# Nanobody design against a DUF86 domain-containing protein

The target is a DUF86 domain-containing protein from Cyanophyceae.

Target sequence: MAFLIENYDELMALHRVVMEAKFSVEPNDPVIQGSPFVSTIANQVVEALIEMEVEKEGETSRLKWQEWRKLSPERREYQIIQAKLKSNTSWKTWNFDQQVKYVKDLASPLQVADELISNFLN

Starting nanobody, numbered sequentially along the chain: EVQLVESGGGLVQPGGSLRLSCAASGGTFSTGVIGWFRQAPGKEREFVAAISLSEGNTAYADSVKGRFTISADNSKNTAYLQMNSLKPEDTAVYYCAKLYLFKNDDWGQGTLVTVSS

The two are predicted to dock like this:
């Protein structure tokens, strides 16, 4: 049986929980940040929040979320992702597509431009 | 906090064109969302157009699609609203704003556009 969250405040709370768990400096469970299952949840919650806000307040909400989702070197999450990649180097033996997927999963729900992926993998 | 100054408003005949400018200072212009809003006397402020500064994605109100074009020049820290085929119902004070997801928006003081014969 699937469960459904339709309440905006509950979706926002889940988003905040995911961000806190993924982007902790010293996580108690270090597997969470790179989990593809957590990545799926992170992205789906943001997409649901976007659709609810667009319905209520219009397309400017979509633009605001898209801008917020863009990972950039100035963001705290960027340094946390870098630290993760440096501390666990097993990914260096994976093929390129696997490495790209891993970086994207580490960053979710933030979105990583191709140029920035190159920075992480070098 | 970004300071926004609108300019380019004025009196124009129906069918005419105007270009509004929104000059920004005191913050980063290369990221974020710039929006144009308008308020006619006795009416609520309404959305006109918005642009994503980093990606260039745009959104328009149905009432202005095909007539208005929003753009930005990051090197000049300025967003523009090109208004063509103006109608009397476009008469309003036009405001630019920098829109944020998790904090209060920054607003300009407005520039008056009057479309009249």
């Amino acid at each position: 049986m699937a469960f459904l969250i339709e309440n905006y405040d509950e979706l926002m709370a889940l988003h905040r929980v995911v961000m806190e768990a993924k982007f902790s400096v010293e996580p108690n469970d270090p597997v969470i940040q790179g989990s593809p299952f957590v990545s799926t949840i992170a992205n789906q919650v943001v997409e649901a929040l976007i659709e609810m806000e667009v319905e209520k307040e219009g397309e400017t909400s979509r633009l605001k979320w898209q801008e917020w989702r863009k990972l950039s070197p100035e963001r705290r999450e960027y340094q946390i992702i870098q630290a993760k990649l440096k501390s666990n180097t097993s990914w260096k033996t994976w093929n390129f597509d696997q490495q790209v997927k891993y970086v994207k999963d580490l960053a979710s729900p933030l979105q990583v431009a191709d140029e920035l992926i190159s920075n992480f993998l070098n | 906090e970004v300071q926004l100054v609108e300019s380019g408003g004025g009196l124009v005949q129906p069918g005419g064109s105007l270009r509004l400018s929104c000059a920004a200072s005191g913050g980063t212009f290369s990221t974020g969302v710039i929006g144009w809003f308008r308020q006619a006397p006795g009416k609520e402020r309404e959305f006109v157009a918005a642009i994503s500064l980093s990606e260039g994605n745009t959104a328009y109100a149905d009432s202005v699609k095909g007539r208005f074009t929003i753009s930005a020049d990051n090197s000049k820290n300025t967003a523009y609203l090109q208004m063509n085929s103006l109608k009397p119902e476009d008469t309003a004070v036009y405001y630019c704003a920098k829109l944020y997801l998790f904090k209060n928006d920054d607003w300009g003081q407005g520039t008056l556009v009057t479309v009249s014969s």

All structures and effects described here come from computational prediction, and none is measured.

Mutant 1. Together, S52->D, S54->N and T58->I are predicted to render the binder far less potent at binding the target. In the starting design, CDR2 residues S52 and S54 hydrogen bond to E67 on a target helix, while T58 only grazes the target's L63. The mutant has no reliable modelled placement, so its contacts are unknown. Aspartate could plausibly repel E67, but the effects of the three substitutions cannot be separated here.

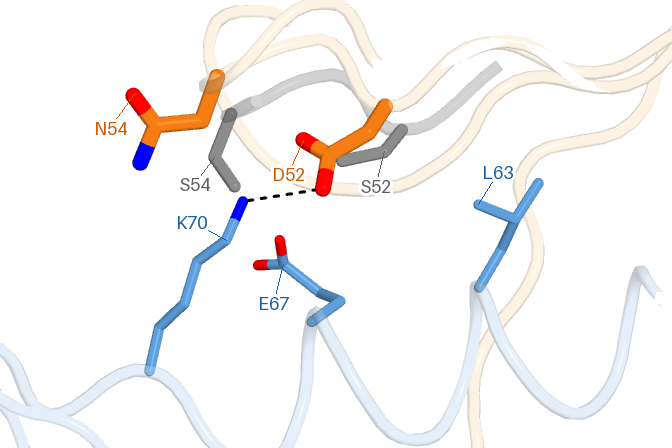
S52->D and S54->N near target L63, E67 and K70, with old side chains in gray, new ones in orange and target residues in blue. Here and below, any dashes link polar atoms that lie close in one sampled model; the description keeps to bonds found in a majority of the models.

Mutant 2. Introducing L101->Q into CDR3 increases the binder's predicted affinity for the target. The leucine lies against the target's K64, W65 and W68, and the glutamine keeps the tryptophan contacts. Elsewhere, binder L53 loses its backbone hydrogen bond to target E67, and binder L99 comes away from target T60. These losses do not explain the gain, though a polar amide may suit a spot bordered by both lysine and aromatic rings. This mutant becomes the template, the best design so far and the basis for further substitutions.

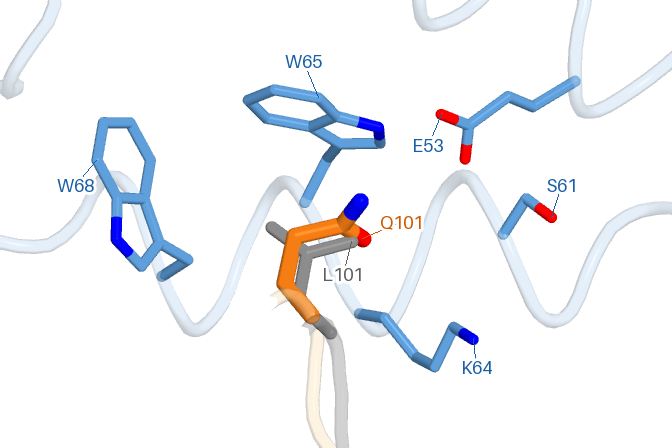
L101->Q with target E53, S61, K64, W65 and W68.

Mutant 3. Against the template, G32->L in CDR1 likely loses on binding by a wide margin. The glycine backbone hydrogen bonds to the target's E67, whereas the leucine only brushes that residue. Glycine allows close approach and unusual backbone angles, and the bond may depend on either property. The template keeps G32.

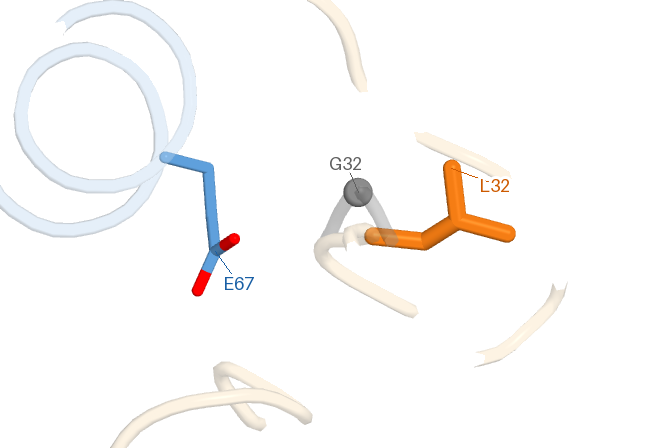
G32->L beside target E67.

Mutant 4. A50->F in CDR2 is expected to make the binder much less potent than the template. The alanine makes light contact with the target's T60 and L63, and with phenylalanine the complex cannot be modelled with confidence. A large ring probably does not fit where a methyl group already reaches the helix. A50 stays.

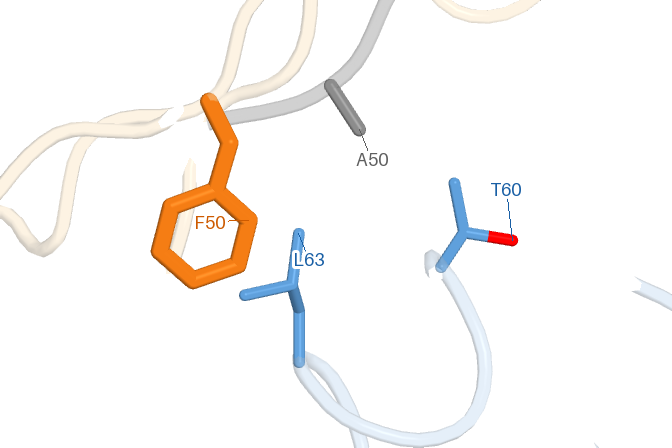
A50->F with target T60 and L63.

Mutant 5. Introducing F102->W into CDR3 lowers predicted affinity relative to the template. The phenylalanine rests against the target's M12, W65 and W68, a largely hydrophobic patch. Tryptophan keeps those partners and also reaches target H15, so the contacts alone do not account for the loss. The larger ring may simply fit less comfortably, and F102 is retained.

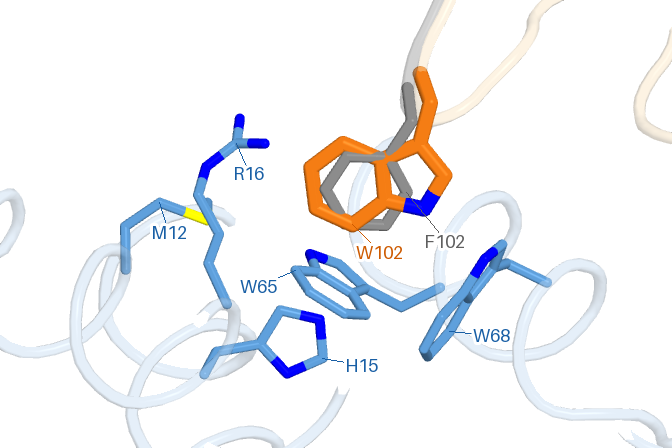
F102->W with target M12, H15, R16, W65 and W68.

Mutant 6. Against the template, T58->I likely ties on binding. This CDR2 threonine only skims the target's L63, and the isoleucine makes no lasting contact, so the position seems peripheral. Although the template has changed since mutant 1, this suggests that the loss there comes from position 52, position 54 or both. The substitution is not carried forward.

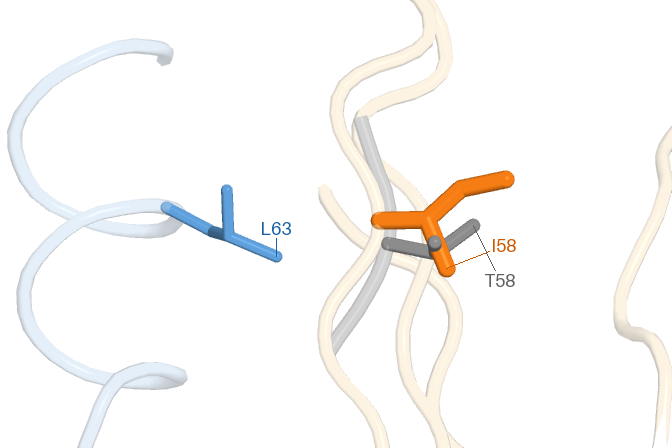
T58->I near target L63.

Mutant 7. F102->L renders the binder less potent than the template in the prediction. Leucine still meets the target's M12 but gives up the packing that phenylalanine has with target W65 and W68. Taken with mutant 5, this suggests that the patch prefers an aromatic ring of about phenylalanine's size. The template is unchanged.

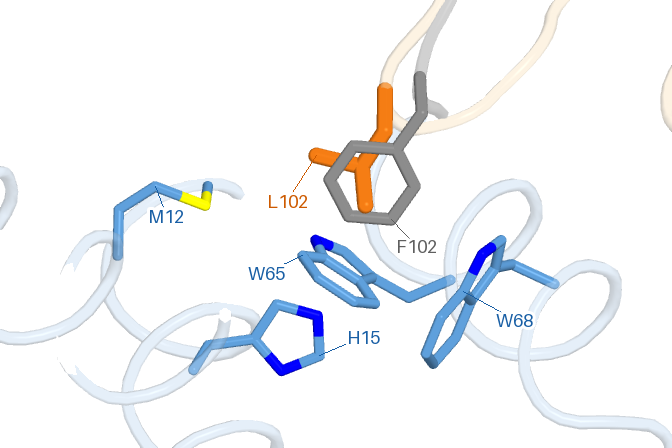
F102->L with target M12, H15, W65 and W68.

Mutant 8. Introducing S52->G into CDR2, along with Y100->E and N104->D in CDR3, raises predicted affinity over the template. The serine hydrogen bonds to and packs against the target's E67, while the glycine sits only lightly against target L63 and E67. Position 100 just grazes target K64 as either residue, and position 104 has no consistent contact before or after.

The surroundings of E67 also change: binder S54 loses its side-chain hydrogen bond to it and V33 its packing, while the backbones of binder L53 and E55 gain hydrogen bonds to it. Glycine may let the loop settle around the carboxylate, and the added negative charge may complement K64, but no substitution can be credited alone. All three enter the template.

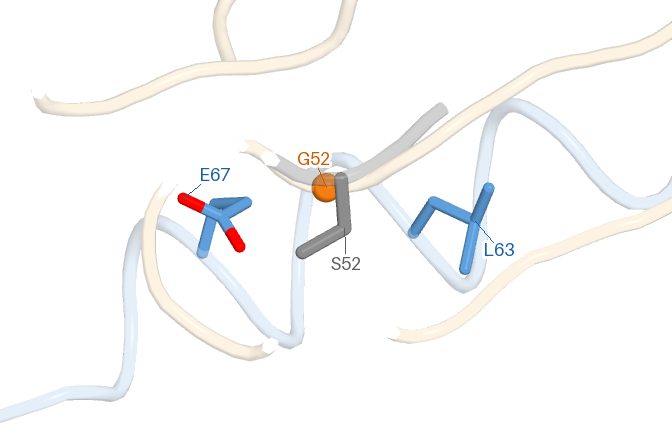
S52->G with target L63 and E67.

Mutant 9. Against the template, E55->L in CDR2 likely wins on binding. The glutamate forms a salt bridge with K70, in a target loop, and a backbone hydrogen bond to target E67. Leucine keeps the backbone bond and trades the salt bridge for packing against the target's Q66 and K70. An exposed ion pair is often worth little, so covering the aliphatic parts of those side chains may be the better use of this position. Removing a negative charge near E67 could also help. L55 joins the template.

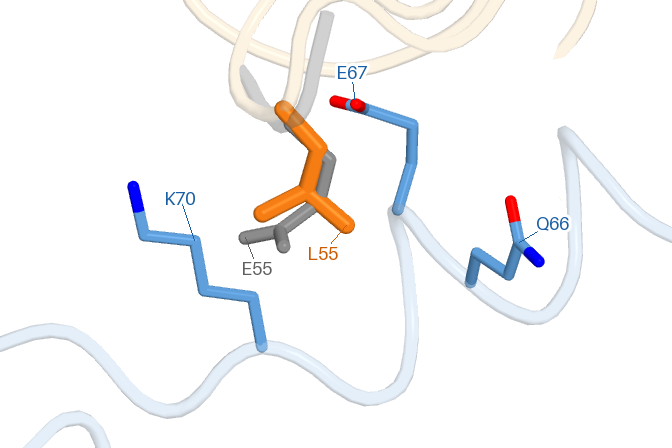
E55->L with target Q66, E67 and K70.

Mutant 10. G52->Y is predicted to leave the binder far less potent than the template. The glycine lies just within reach of the target's L63 and E67, and the tyrosine mutant finds no dependable binding position. The ring probably takes up space that CDR2 needs to close around E67. G52 is kept.

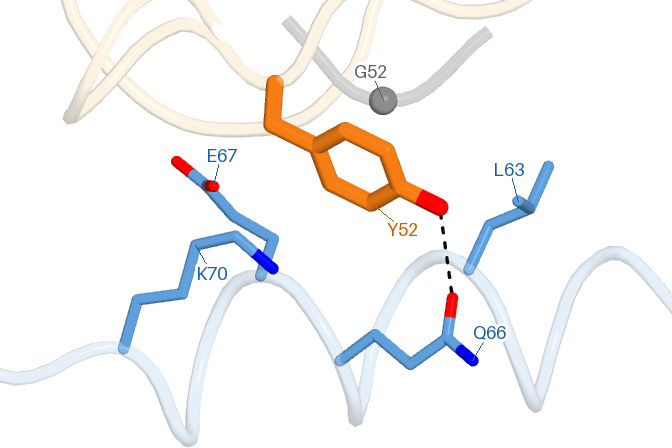
G52->Y with target L63, Q66, E67 and K70.

Mutant 11. Introducing S54->H into CDR2 decreases the affinity computed for the binder. In the template, the serine hydrogen bonds to the target's K70 and, through its backbone, to target E67. Histidine preserves the backbone bond but merely leans against K70. A small hydroxyl appears to be the better partner for the lysine, and S54 stays.

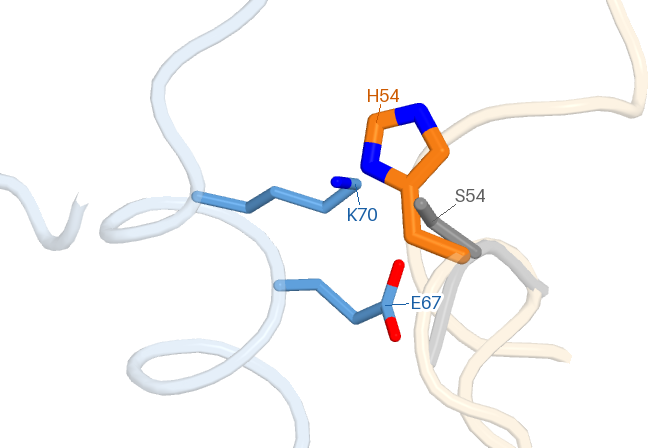
S54->H with target E67 and K70.

Mutant 12. Against the template, G32->Y likely loses on binding. As with leucine in mutant 3, the backbone hydrogen bond to the target's E67 gives way to a glancing contact. Binder L55 gains packing against E67, which apparently does not compensate. The tyrosine is not adopted.

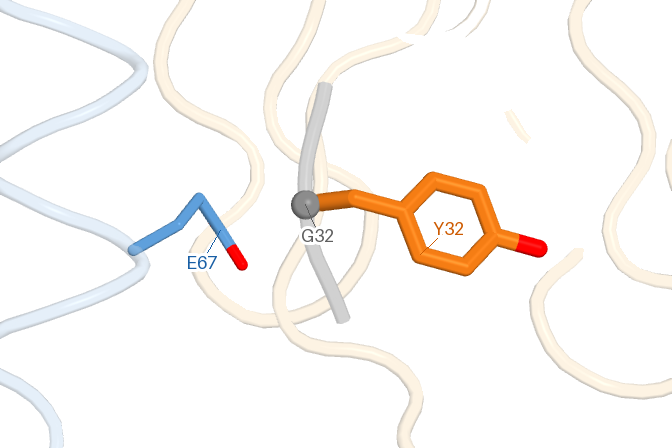
G32->Y beside target E67.

Mutant 13. G32->M is expected to render the binder much less potent than the template. Glycine's bond to the target's E67 disappears, and the methionine has no persistent target contact. Binder V33 shifts its packing from target K64 to E67, and binder L53 and S54 lose their backbone hydrogen bonds to E67. A side chain at this CDR1 position thus seems able to unsettle CDR2 as well. The template again keeps G32.

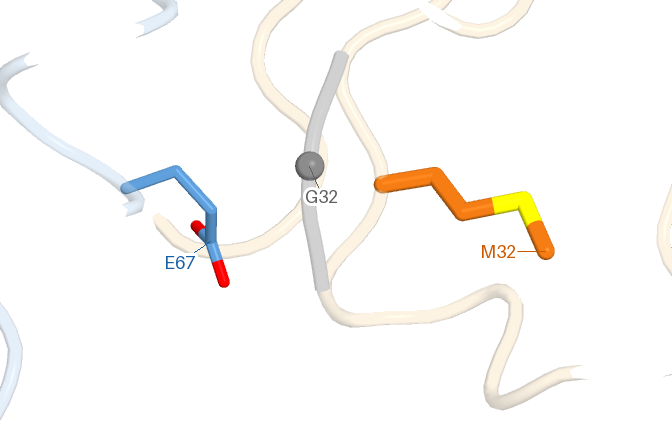
G32->M beside target E67.

Mutant 14. Introducing G32->L, this time into the template carrying the substitutions of mutants 8 and 9, decreases predicted affinity. Leucine again replaces the backbone bond to the target's E67 with only a faint contact. Binder L53 also loses its backbone bond to E67, while V33 gains packing there. The penalty is milder than in mutant 3, and it is not adopted either. Branched, aromatic and flexible side chains all forfeit the same bond, which points to a need for glycine itself.

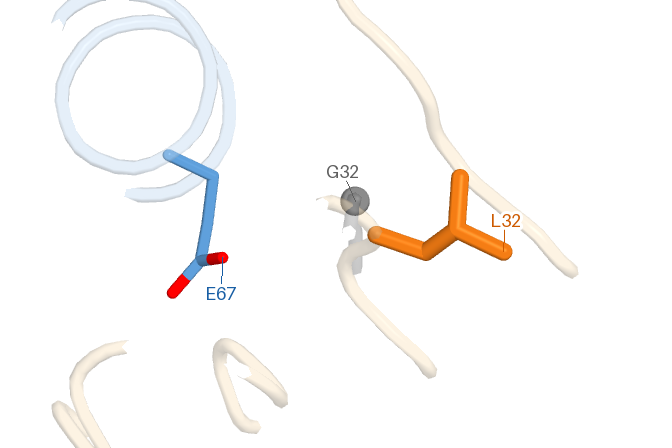
G32->L beside target E67.

Mutant 15. Against the template, L53->D in CDR2 likely loses heavily on binding. Both residues hydrogen bond to the target's E67 through the backbone. Aspartate adds a salt bridge with target K70, but it also brings a like charge close to E67. Binder G32 and S54 lose their backbone bonds to E67, L55 comes away from target Q66, and V33 gains packing on E67. Repulsion probably disrupts more than the salt bridge repays, and L53 remains.

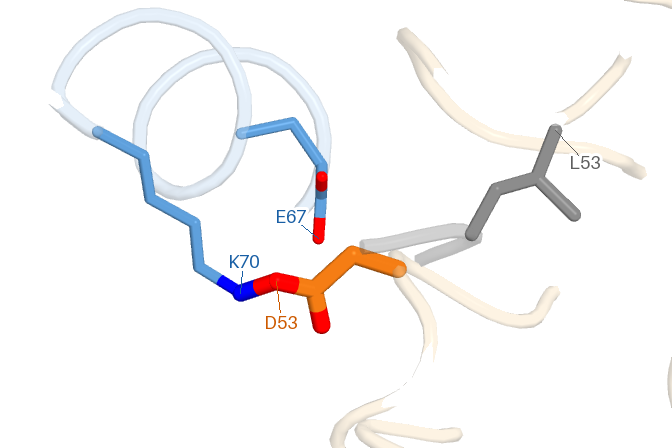
L53->D with target E67 and K70.

Mutant 16. The combination of G52->R and G56->L in CDR2 with F102->N in CDR3 is predicted to make the binder far less potent than the template. Both glycines sit lightly against the target's E67, and F102 covers target M12, W65 and W68. No trustworthy arrangement emerges for the mutant. Crowding in CDR2 and loss of the aromatic ring are both plausible causes, and this mutant cannot distinguish them. None of the substitutions is kept.

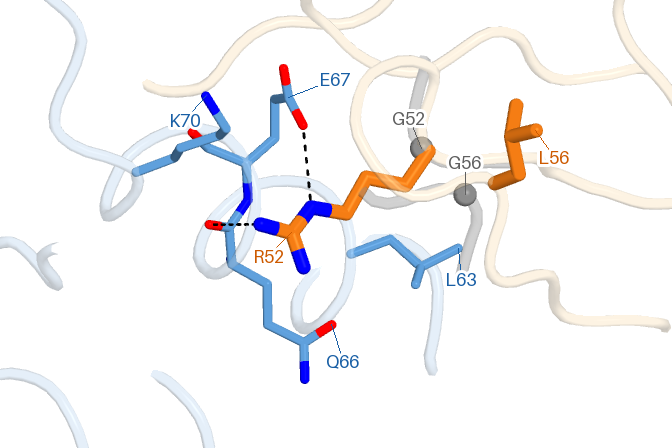
G52->R and G56->L with target L63, Q66, E67 and K70.

Mutant 17. Introducing G52->R alone sharply decreases predicted affinity relative to the template. Where glycine makes only light contact, arginine forms a salt bridge with the target's E67, hydrogen bonds to the backbone of target Q66 and packs against both. However, binder L53 and S54 lose their backbone bonds to E67. S54 turns its side-chain hydrogen bond from target K70 to E67 and only packs against K70.

The inference is that a bulky residue displaces the loop, and that even a complementary charge cannot replace the backbone bonds. This substitution could by itself account for the loss in mutant 16. The template keeps G52.

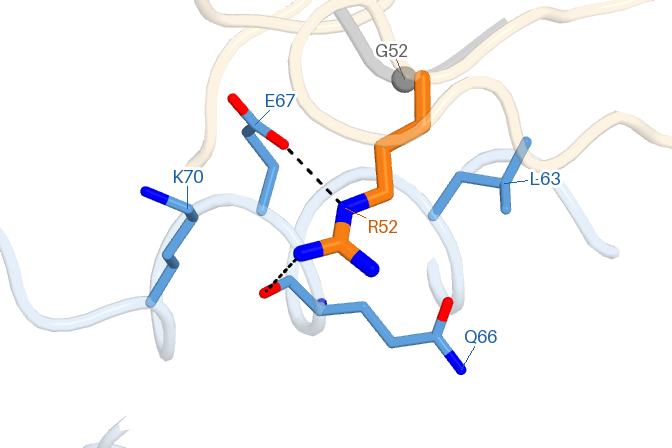
G52->R with target L63, Q66, E67 and K70.

Mutant 18. Against the template, I51->P in CDR2 likely loses on binding by a large margin. The isoleucine has only marginal contact with the target's L63, and the proline mutant cannot be placed reliably. Proline removes a backbone NH and restricts the chain, so it may distort the strand leading into the loop that holds E67. I51 is retained.

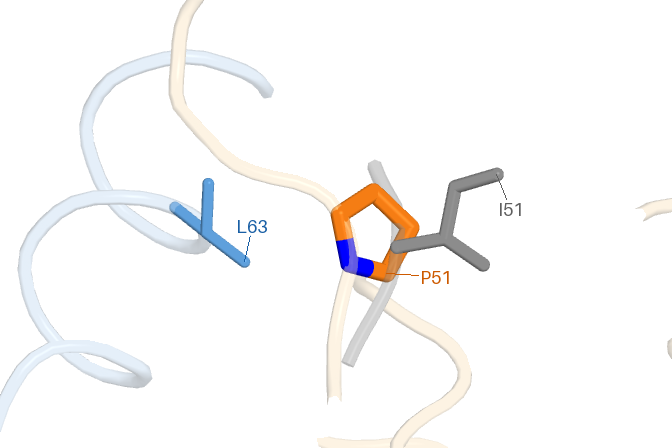
I51->P near target L63, with the mutant laid onto the template's pose.

The best design overall is mutant 9, which carries S52->G, E55->L, Y100->E, L101->Q and N104->D. It is predicted to bind far better than the starting nanobody, and its interface is modelled with confidence.

Final sequence: EVQLVESGGGLVQPGGSLRLSCAASGGTFSTGVIGWFRQAPGKEREFVAAIGLSLGNTAYADSVKGRFTISADNSKNTAYLQMNSLKPEDTAVYYCAKLEQFKDDDWGQGTLVTVSS

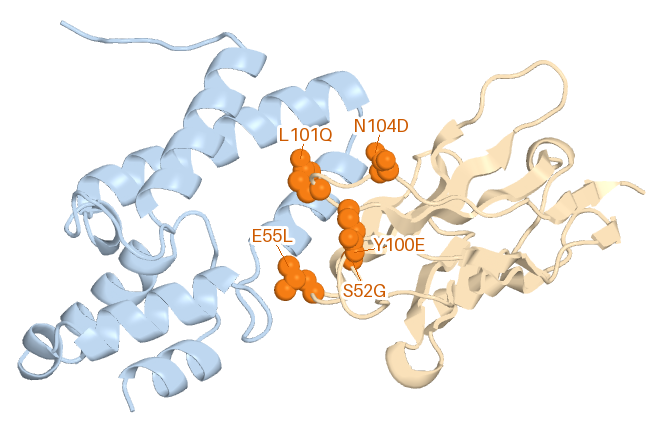
The whole final complex, with the target in pale blue, the binder in pale orange and the side chains that differ from the start as orange spheres.

The predictions favor a binder that surrounds the target's E67 with backbone hydrogen bonds, here from G32, L53, S54 and L55. That arrangement appears to need glycine at binder position 32 and very little bulk at 52. Beside it, the favored residues are a small hydroxyl at 54 for target K70 and a leucine at 55 to cover target Q66 and K70.

In CDR3, the predictions favor phenylalanine at 102 against the target's M12, W65 and W68, and glutamine at 101, which in the final model packs against target K64, W65 and W68. Binder V33, F47 and L99 add nonpolar contact along target T60, L63 and K64, and binder N57 hydrogen bonds to target Q66, although none of these positions is varied. E100 and D104 are tested only together with G52, so their individual value is unknown.

The predictions disfavor large side chains at binder positions 32, 50 and 52, proline at 51, aspartate at 53, histidine at 54, and either tryptophan or leucine at 102. In particular, they argue against gaining a salt bridge at the cost of the backbone hydrogen bonds to the target's E67.